Substitutions in an antibody Fv directed at a phosphopantetheine-binding protein

The target was the phosphopantetheine-binding protein of Mycobacterium montefiorense.

Target (residues unprefixed): MSENEIPQLTTDLEIDDLGLSSVQTLELLAYIEESADVSLSQHALMTVETIADLAALVSSTMSETS

Starting Fv (heavy chain H:, light chain L:, each numbered sequentially): VH: QVQLVQSGAEVKKPGSSVKVSCKASGGSFSDLAISWVRQAPGQGLEWMGWILAGDGNTNYAQKFQGRVIITADESSNTAYMELNSLKSEDTAVYYCAKNKRSAFGKLFGGPLLRFEIWGQGTMVTVSS VL: DIVLTQTPLSLPVSLGDQASISCRSSQSLLHSDGFILFHWYLQKPGQSPKLLIYKVSNRASGVPDRFSGSGSGTDFTLKISRVEAEDLGVYFCSQITHDSRSTFGAGTKLELK

Modelled complex:
Amino acid sequence: MSENEIPQLTTDLEIDDLGLSSVQTLELLAYIEESADVSLSQHALMTVETIADLAALVSSTMSETS
Amino acid sequence: QVQLVQSGAEVKKPGSSVKVSCKASGGSFSDLAISWVRQAPGQGLEWMGWILAGDGNTNYAQKFQGRVIITADESSNTAYMELNSLKSEDTAVYYCAKNKRSAFGKLFGGPLLRFEIWGQGTMVTVSS
Amino acid sequence: DIVLTQTPLSLPVSLGDQASISCRSSQSLLHSDGFILFHWYLQKPGQSPKLLIYKVSNRASGVPDRFSGSGSGTDFTLKISRVEAEDLGVYFCSQITHDSRSTFGAGTKLELK
């Protein structure tokens, strides 16, 4: 899944509403970690609900490693 | 949109049991986490326990451990709360509520986040 | 069990007043993961409770911006900048532990003077 394949979505979109299987959810995480060159902790992910929450976690994680 | 519709009011005698139903619609029942919360007349809210509808796992508040049984029936999309050995102090409105779960919380065993959607409540009156 | 103590239990107001409700937890709600599962619910007369503020400061869908939540650790506050008639009812604070066990404060009744 690439940035160009996602239409302009609201940042309030619930990740749970995507209806992903466990495997698909892990694939999404792997894609994001590879694309943003970050490692997202399991504990930090547990309360991520929306696309905006995930983007904020990615951004803050990127800042910590730079 | 998940909706929760509960069974009708009940009048019970001390020492008996009550079983309140909570029918869910508008979502995948096996993905739901359903809590039961009660409110005595003029009083606050008291969490009783929850069930994960997909696997039947439950968690009960210590006050109700041994008296409450929460179950779920996937074939009817209905959760149930049974409270045994009723006393007058058990007179209350009983709510079912859907707990918010996140995709990553489901995957990694994270906590239920909050009460998101509430049933209309079921009045249970215990009197002799 | 984590005890939530709300003050005041009754808050008489005039429409247009600012209102402030406090909730204190018997132990810190800050988890080692850095998040706080602390929420506010509003129960209007004759209705079921409804989510108002979640994770300390996030407004639920449809909640107007005159509502704000703040706090950390053990002390939490809900503020209403200008009370409207539709805001009357009982406000409950709530917490959920990482093993998903919930408790509520006793409630604060917001009512007209």

All structures were computed models, and the binding outcomes drawn from them were predictions rather than measurements.

(1) H:G105E replaced a CDR-H3 glycine that only grazed target M46. With glutamate there, affinity was predicted to decrease, and the starting design remained the baseline. The new side chain hardly engaged M46 either, and H:F108 lost contact with L26. The added charge, lacking a partner, may have disturbed the loop.

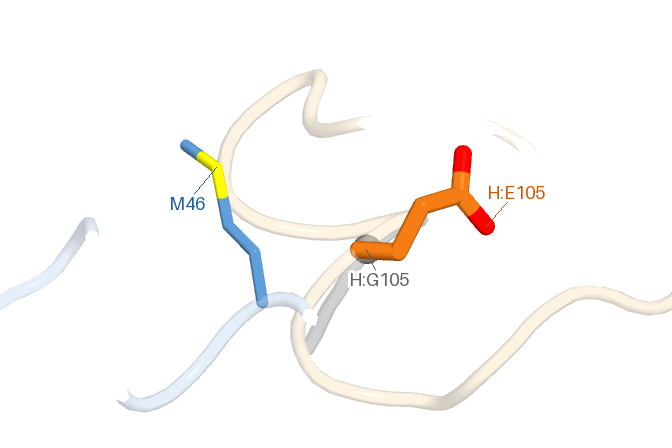
H:G105E beside target M46, with the old side chain gray, the new one orange and target residues blue. Only one of the repeated predictions is pictured each time, with dashes for its possible hydrogen bonds; the description keeps to bonds found in a majority of the models.

(2) L:F35L changed a CDR-L1 phenylalanine that rested against T47. For this variant, binding was expected to be stronger, and it became the baseline. Leucine reached both M46 and T47, L:D33 also met M46, and the backbones of L:S32 and L:D33 hydrogen-bonded to H43. The smaller side chain perhaps let the loop settle closer, offsetting the hydrogen bonds that H:S102 and L:K55 lost to the target backbone.

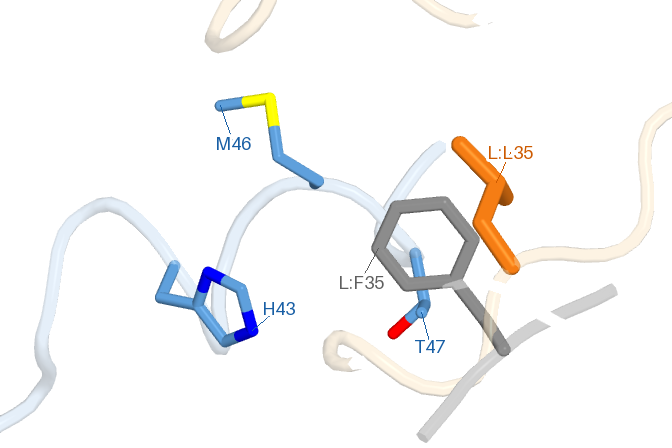
L:F35L with target H43, M46 and T47.

(3) H:L113K/L:D33W replaced a leucine touching E49 and an aspartate touching H43 and M46. With this pair, predicted binding weakened sharply. Lysine formed a salt bridge with E49 and bonded to the M46 backbone, while tryptophan still met H43 and M46. However, H:A103 parted from D16, L:S32 from H43 and L:L35 from M46, so accommodating the pair apparently cost more than it gained.

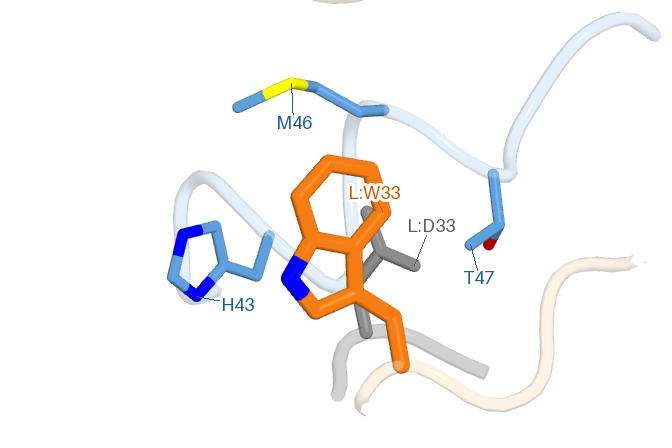
L:D33W with target H43, M46 and T47.

(4) H:F104M/H:R114N altered a phenylalanine lodged among I15, T25, L29, L45 and V48, and an arginine paired with E49. Its predicted effect was to reduce binding greatly. Methionine lost T25, and asparagine made no lasting target contact. Poorer pocket filling, the missing salt bridge or both could have been responsible.

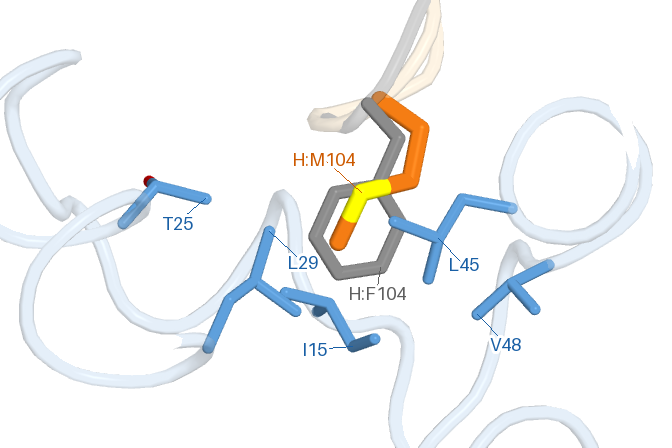
H:F104M with target I15, T25, L29, L45 and V48.

(5) L:G34I enlarged a CDR-L1 glycine that brushed T47. After this substitution, affinity was predicted to stay about the same, and the baseline was kept. Isoleucine lay against A44 and T47, but the loop's backbone hydrogen bonds to H43 disappeared, suggesting an even trade.

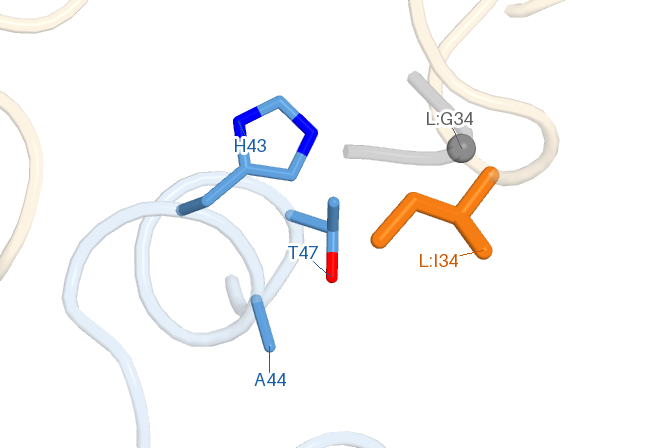
L:G34I with target H43, A44 and T47.

(6) H:L107F changed a CDR-H3 leucine lying along helical residues S22, T25 and L26. For this variant, binding was expected to be far weaker than the baseline's. The ring missed L26, and H:A103 and H:K106 lost their hold on D16, although contacts with M46 and V48 appeared elsewhere. The bulkier side chain probably displaced the loop.

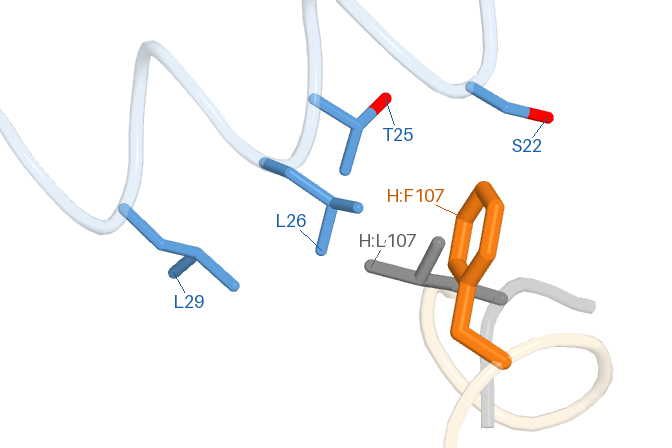
H:L107F with target S22, T25, L26 and L29.

(7) H:R114P/L:L35E replaced the arginine paired with E49 and the leucine covering M46 and T47. With these substitutions, modelled binding weakened greatly. Proline had no stable target contact, and glutamate kept only T47. The lost salt bridge, a constrained backbone and a charge near nonpolar M46 were all plausible causes.

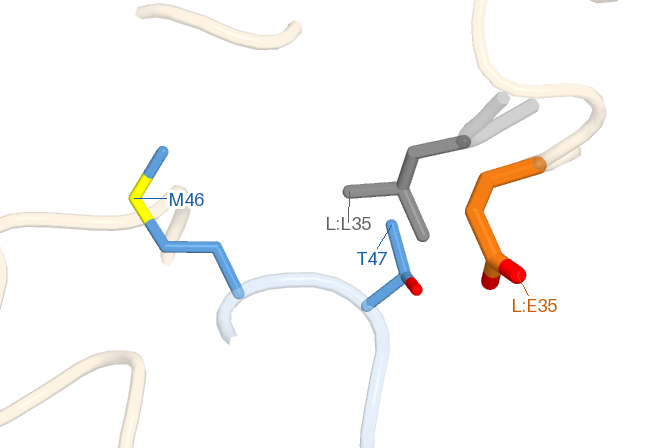
L:L35E with target M46 and T47.

(8) H:G110Q/L:L35F changed a CDR-H3 glycine that scarcely reached M46 and returned the leucine on M46 and T47 to phenylalanine. The predicted effect was to improve binding, and this variant became the baseline. Glutamine packed against M46, while phenylalanine touched only T47. New packing also joined H:K106 to D16, H:L112 to E49 and L:L37 to T47. Only H:G110Q now distinguished the design from the start, so it accounted for the gain over that sequence, probably by covering more of M46.

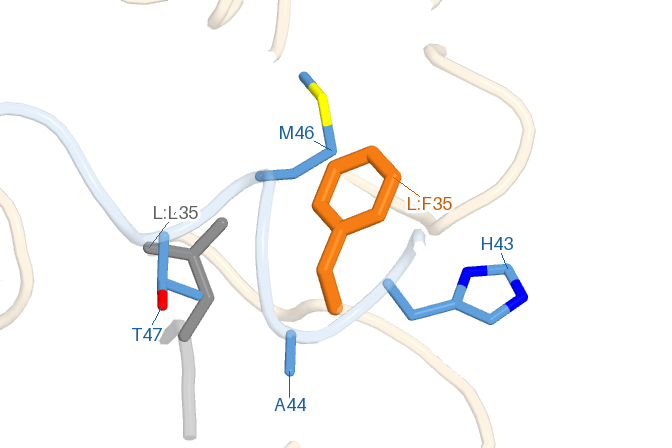
L:L35F with target H43, A44, M46 and T47, the old binder superimposed on the new pose.

(9) H:F108W/L:F35Y enlarged two rings, the first against Q42, L45 and M46 and the second against T47. With both enlarged, affinity was predicted to decrease. Each ring kept its partners, but H:L107 lost T25. The contacts offered little further explanation.

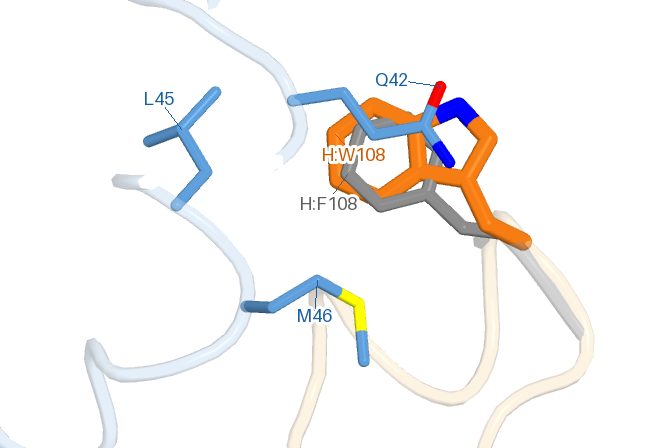
H:F108W with target Q42, L45 and M46.

(10) H:Q110G/H:L112G replaced a glutamine on M46 and a leucine on M46 and E49. For this variant, binding was expected to be weaker than the baseline's. H:G110 merely skimmed M46, and H:G112 made no persistent contact. New hydrogen bonds from H:S102 and L:H98 to the target backbone apparently could not make up for reduced packing or a looser loop.

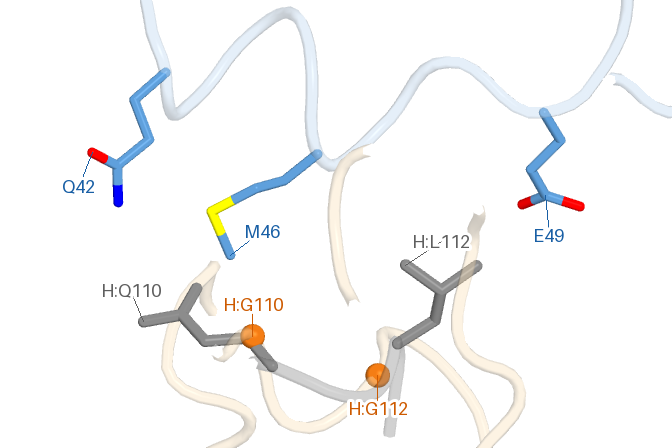
H:Q110G/H:L112G with target Q42, M46 and E49.

(11) H:S102K lengthened a CDR-H3 serine in marginal contact with D16, V48 and E49. With lysine, predicted binding fell steeply. The complex could not be modelled with confidence, leaving the new contacts unknown. Despite the nearby acidic residues, there may have been too little room for a long side chain.

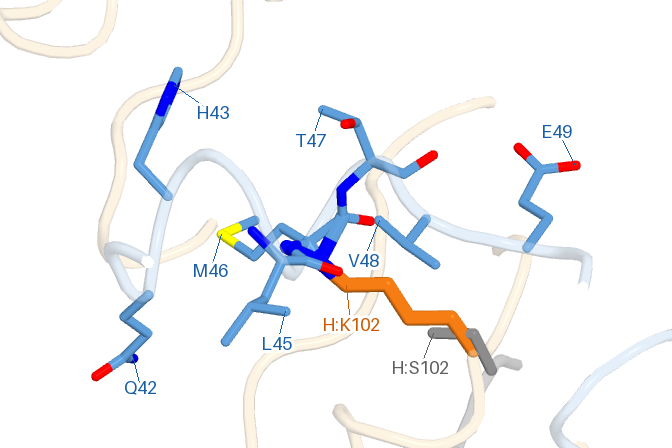
H:S102K with target Q42, H43 and L45 through E49.

(12) H:F104Y added a hydroxyl to the ring seated among T25, L29, L45 and V48. Its computed effect was a large reduction in binding. Tyrosine lost V48 but kept the others. This largely nonpolar pocket probably offered the hydroxyl no compensation for leaving water.

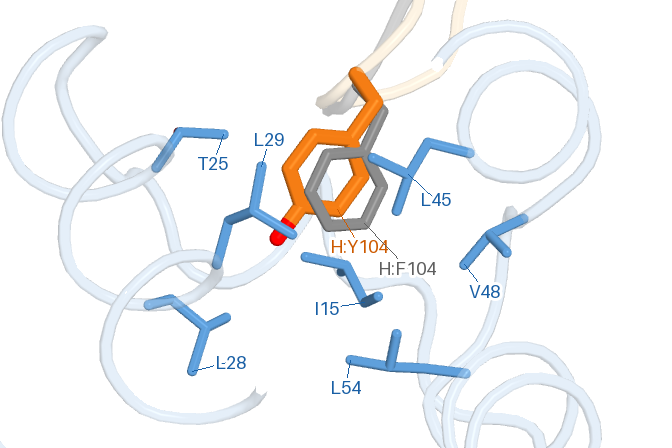
H:F104Y with target I15, T25, L28, L29, L45, V48 and L54.

(13) H:Q110R replaced the glutamine lying on M46. After this exchange, affinity was predicted to hold roughly steady, and the baseline kept glutamine. Arginine packed against M46 too, suggesting that the methylene groups common to both mattered more than their polar tips.

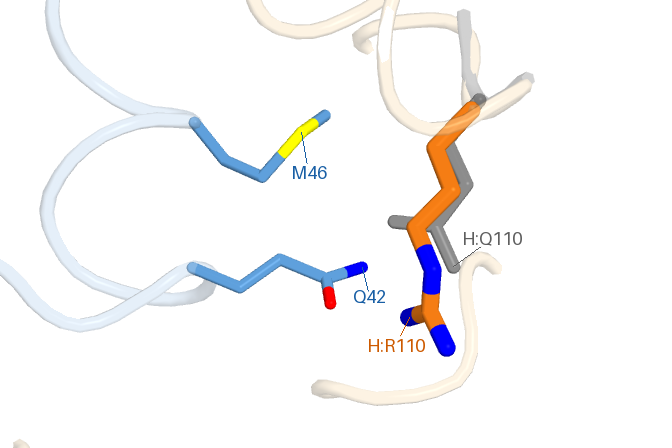
H:Q110R with target Q42 and M46.

(14) H:A103N changed a CDR-H3 alanine set against I15 and D16. For this variant, binding was expected to be much weaker than the baseline's. Asparagine retained both contacts and hydrogen-bonded to T25, but H:K106 no longer packed against D16. Crowding or burial of the amide probably outweighed the new bond.

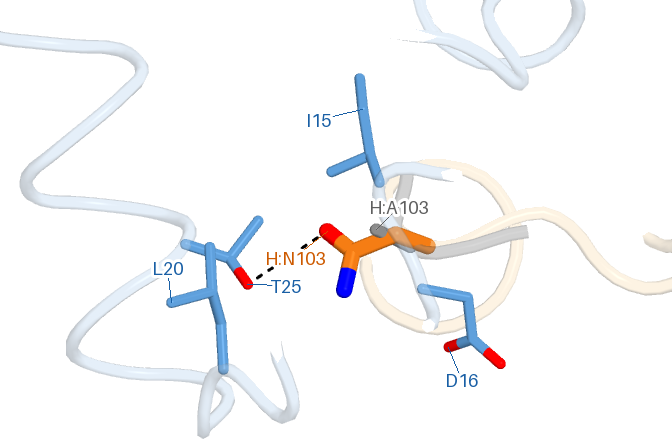
H:A103N with target I15, D16, L20 and T25.

(15) H:A103H/H:F104M replaced that same alanine and the neighbouring ring on T25, L29, L45 and V48. With both changes, predicted binding dropped sharply. Histidine additionally reached L20 and bonded to T25, while methionine lost V48 and H:K106 lost its packing on D16. The resemblance to H:A103N suggested crowding, though the two substitutions' effects could not be separated.

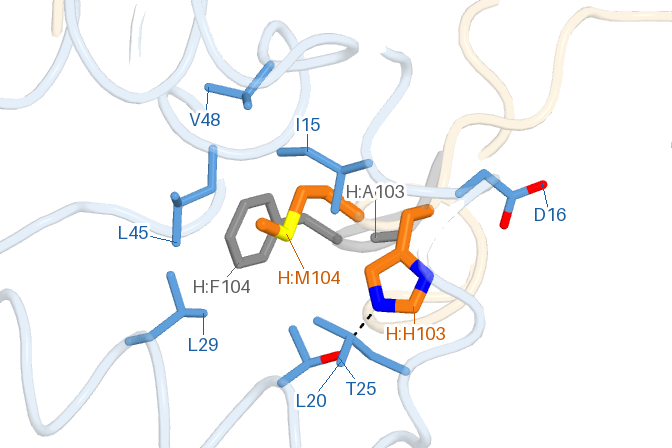
H:A103H/H:F104M with target I15, D16, L20, T25, L29, L45 and V48.

(16) H:R114G/L:F35Y changed the arginine paired with E49 and the ring on T47. The predicted effect was to reduce binding greatly. Glycine lost the salt bridge, and tyrosine left T47 and only grazed M46. Every variant lacking H:R114 had fared far worse, which implicated its salt bridge, although each carried a second substitution.

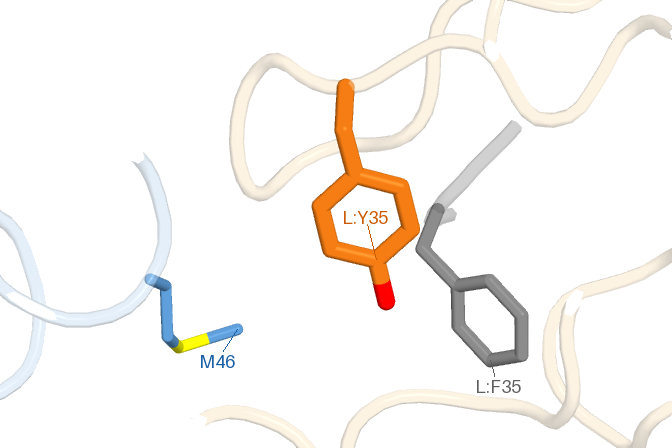
L:F35Y with target M46, the old binder superimposed on the new pose.

The best design was variant 8, whose only net substitution was H:G110Q. It was predicted to bind better than the starting Fv, and its interface was modelled with confidence.

Final Fv: VH: QVQLVQSGAEVKKPGSSVKVSCKASGGSFSDLAISWVRQAPGQGLEWMGWILAGDGNTNYAQKFQGRVIITADESSNTAYMELNSLKSEDTAVYYCAKNKRSAFGKLFGQPLLRFEIWGQGTMVTVSS VL: DIVLTQTPLSLPVSLGDQASISCRSSQSLLHSDGFILFHWYLQKPGQSPKLLIYKVSNRASGVPDRFSGSGSGTDFTLKISRVEAEDLGVYFCSQITHDSRSTFGAGTKLELK

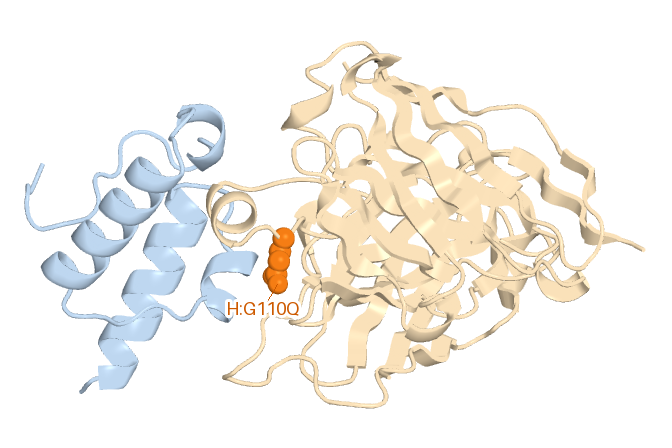
The final complex, with the target pale blue, the binder pale orange and the H:G110Q side chain as orange spheres.

Overall, the predictions favored an interface carried by CDR-H3. Its nonpolar core comprised a small H:A103 against I15 and D16, phenylalanine H:F104 in the pocket lined by L29, L45 and V48, leucine H:L107 along S22, T25 and L26, and H:F108 against Q42, L45 and M46. Covering M46 with a long side chain at H:110 was favored, with glutamine and arginine about equal.

Around this core, basic residues met the target's acids: H:K100 paired with E14, H:K106 with D16, H:R114 with E49, and L:K55 with E49 and D53, although none was varied alone. Near T47, L:35 suited a hydrophobic residue; leucine outperformed phenylalanine in the starting design but was never combined with H:Q110.

The predictions disfavored lysine at H:102, larger polar residues at H:103, a hydroxyl at H:104, glutamate at H:105, phenylalanine at H:107 and variants lacking H:R114. Extra hydrogen bonds did not reliably help when they came at the expense of existing packing.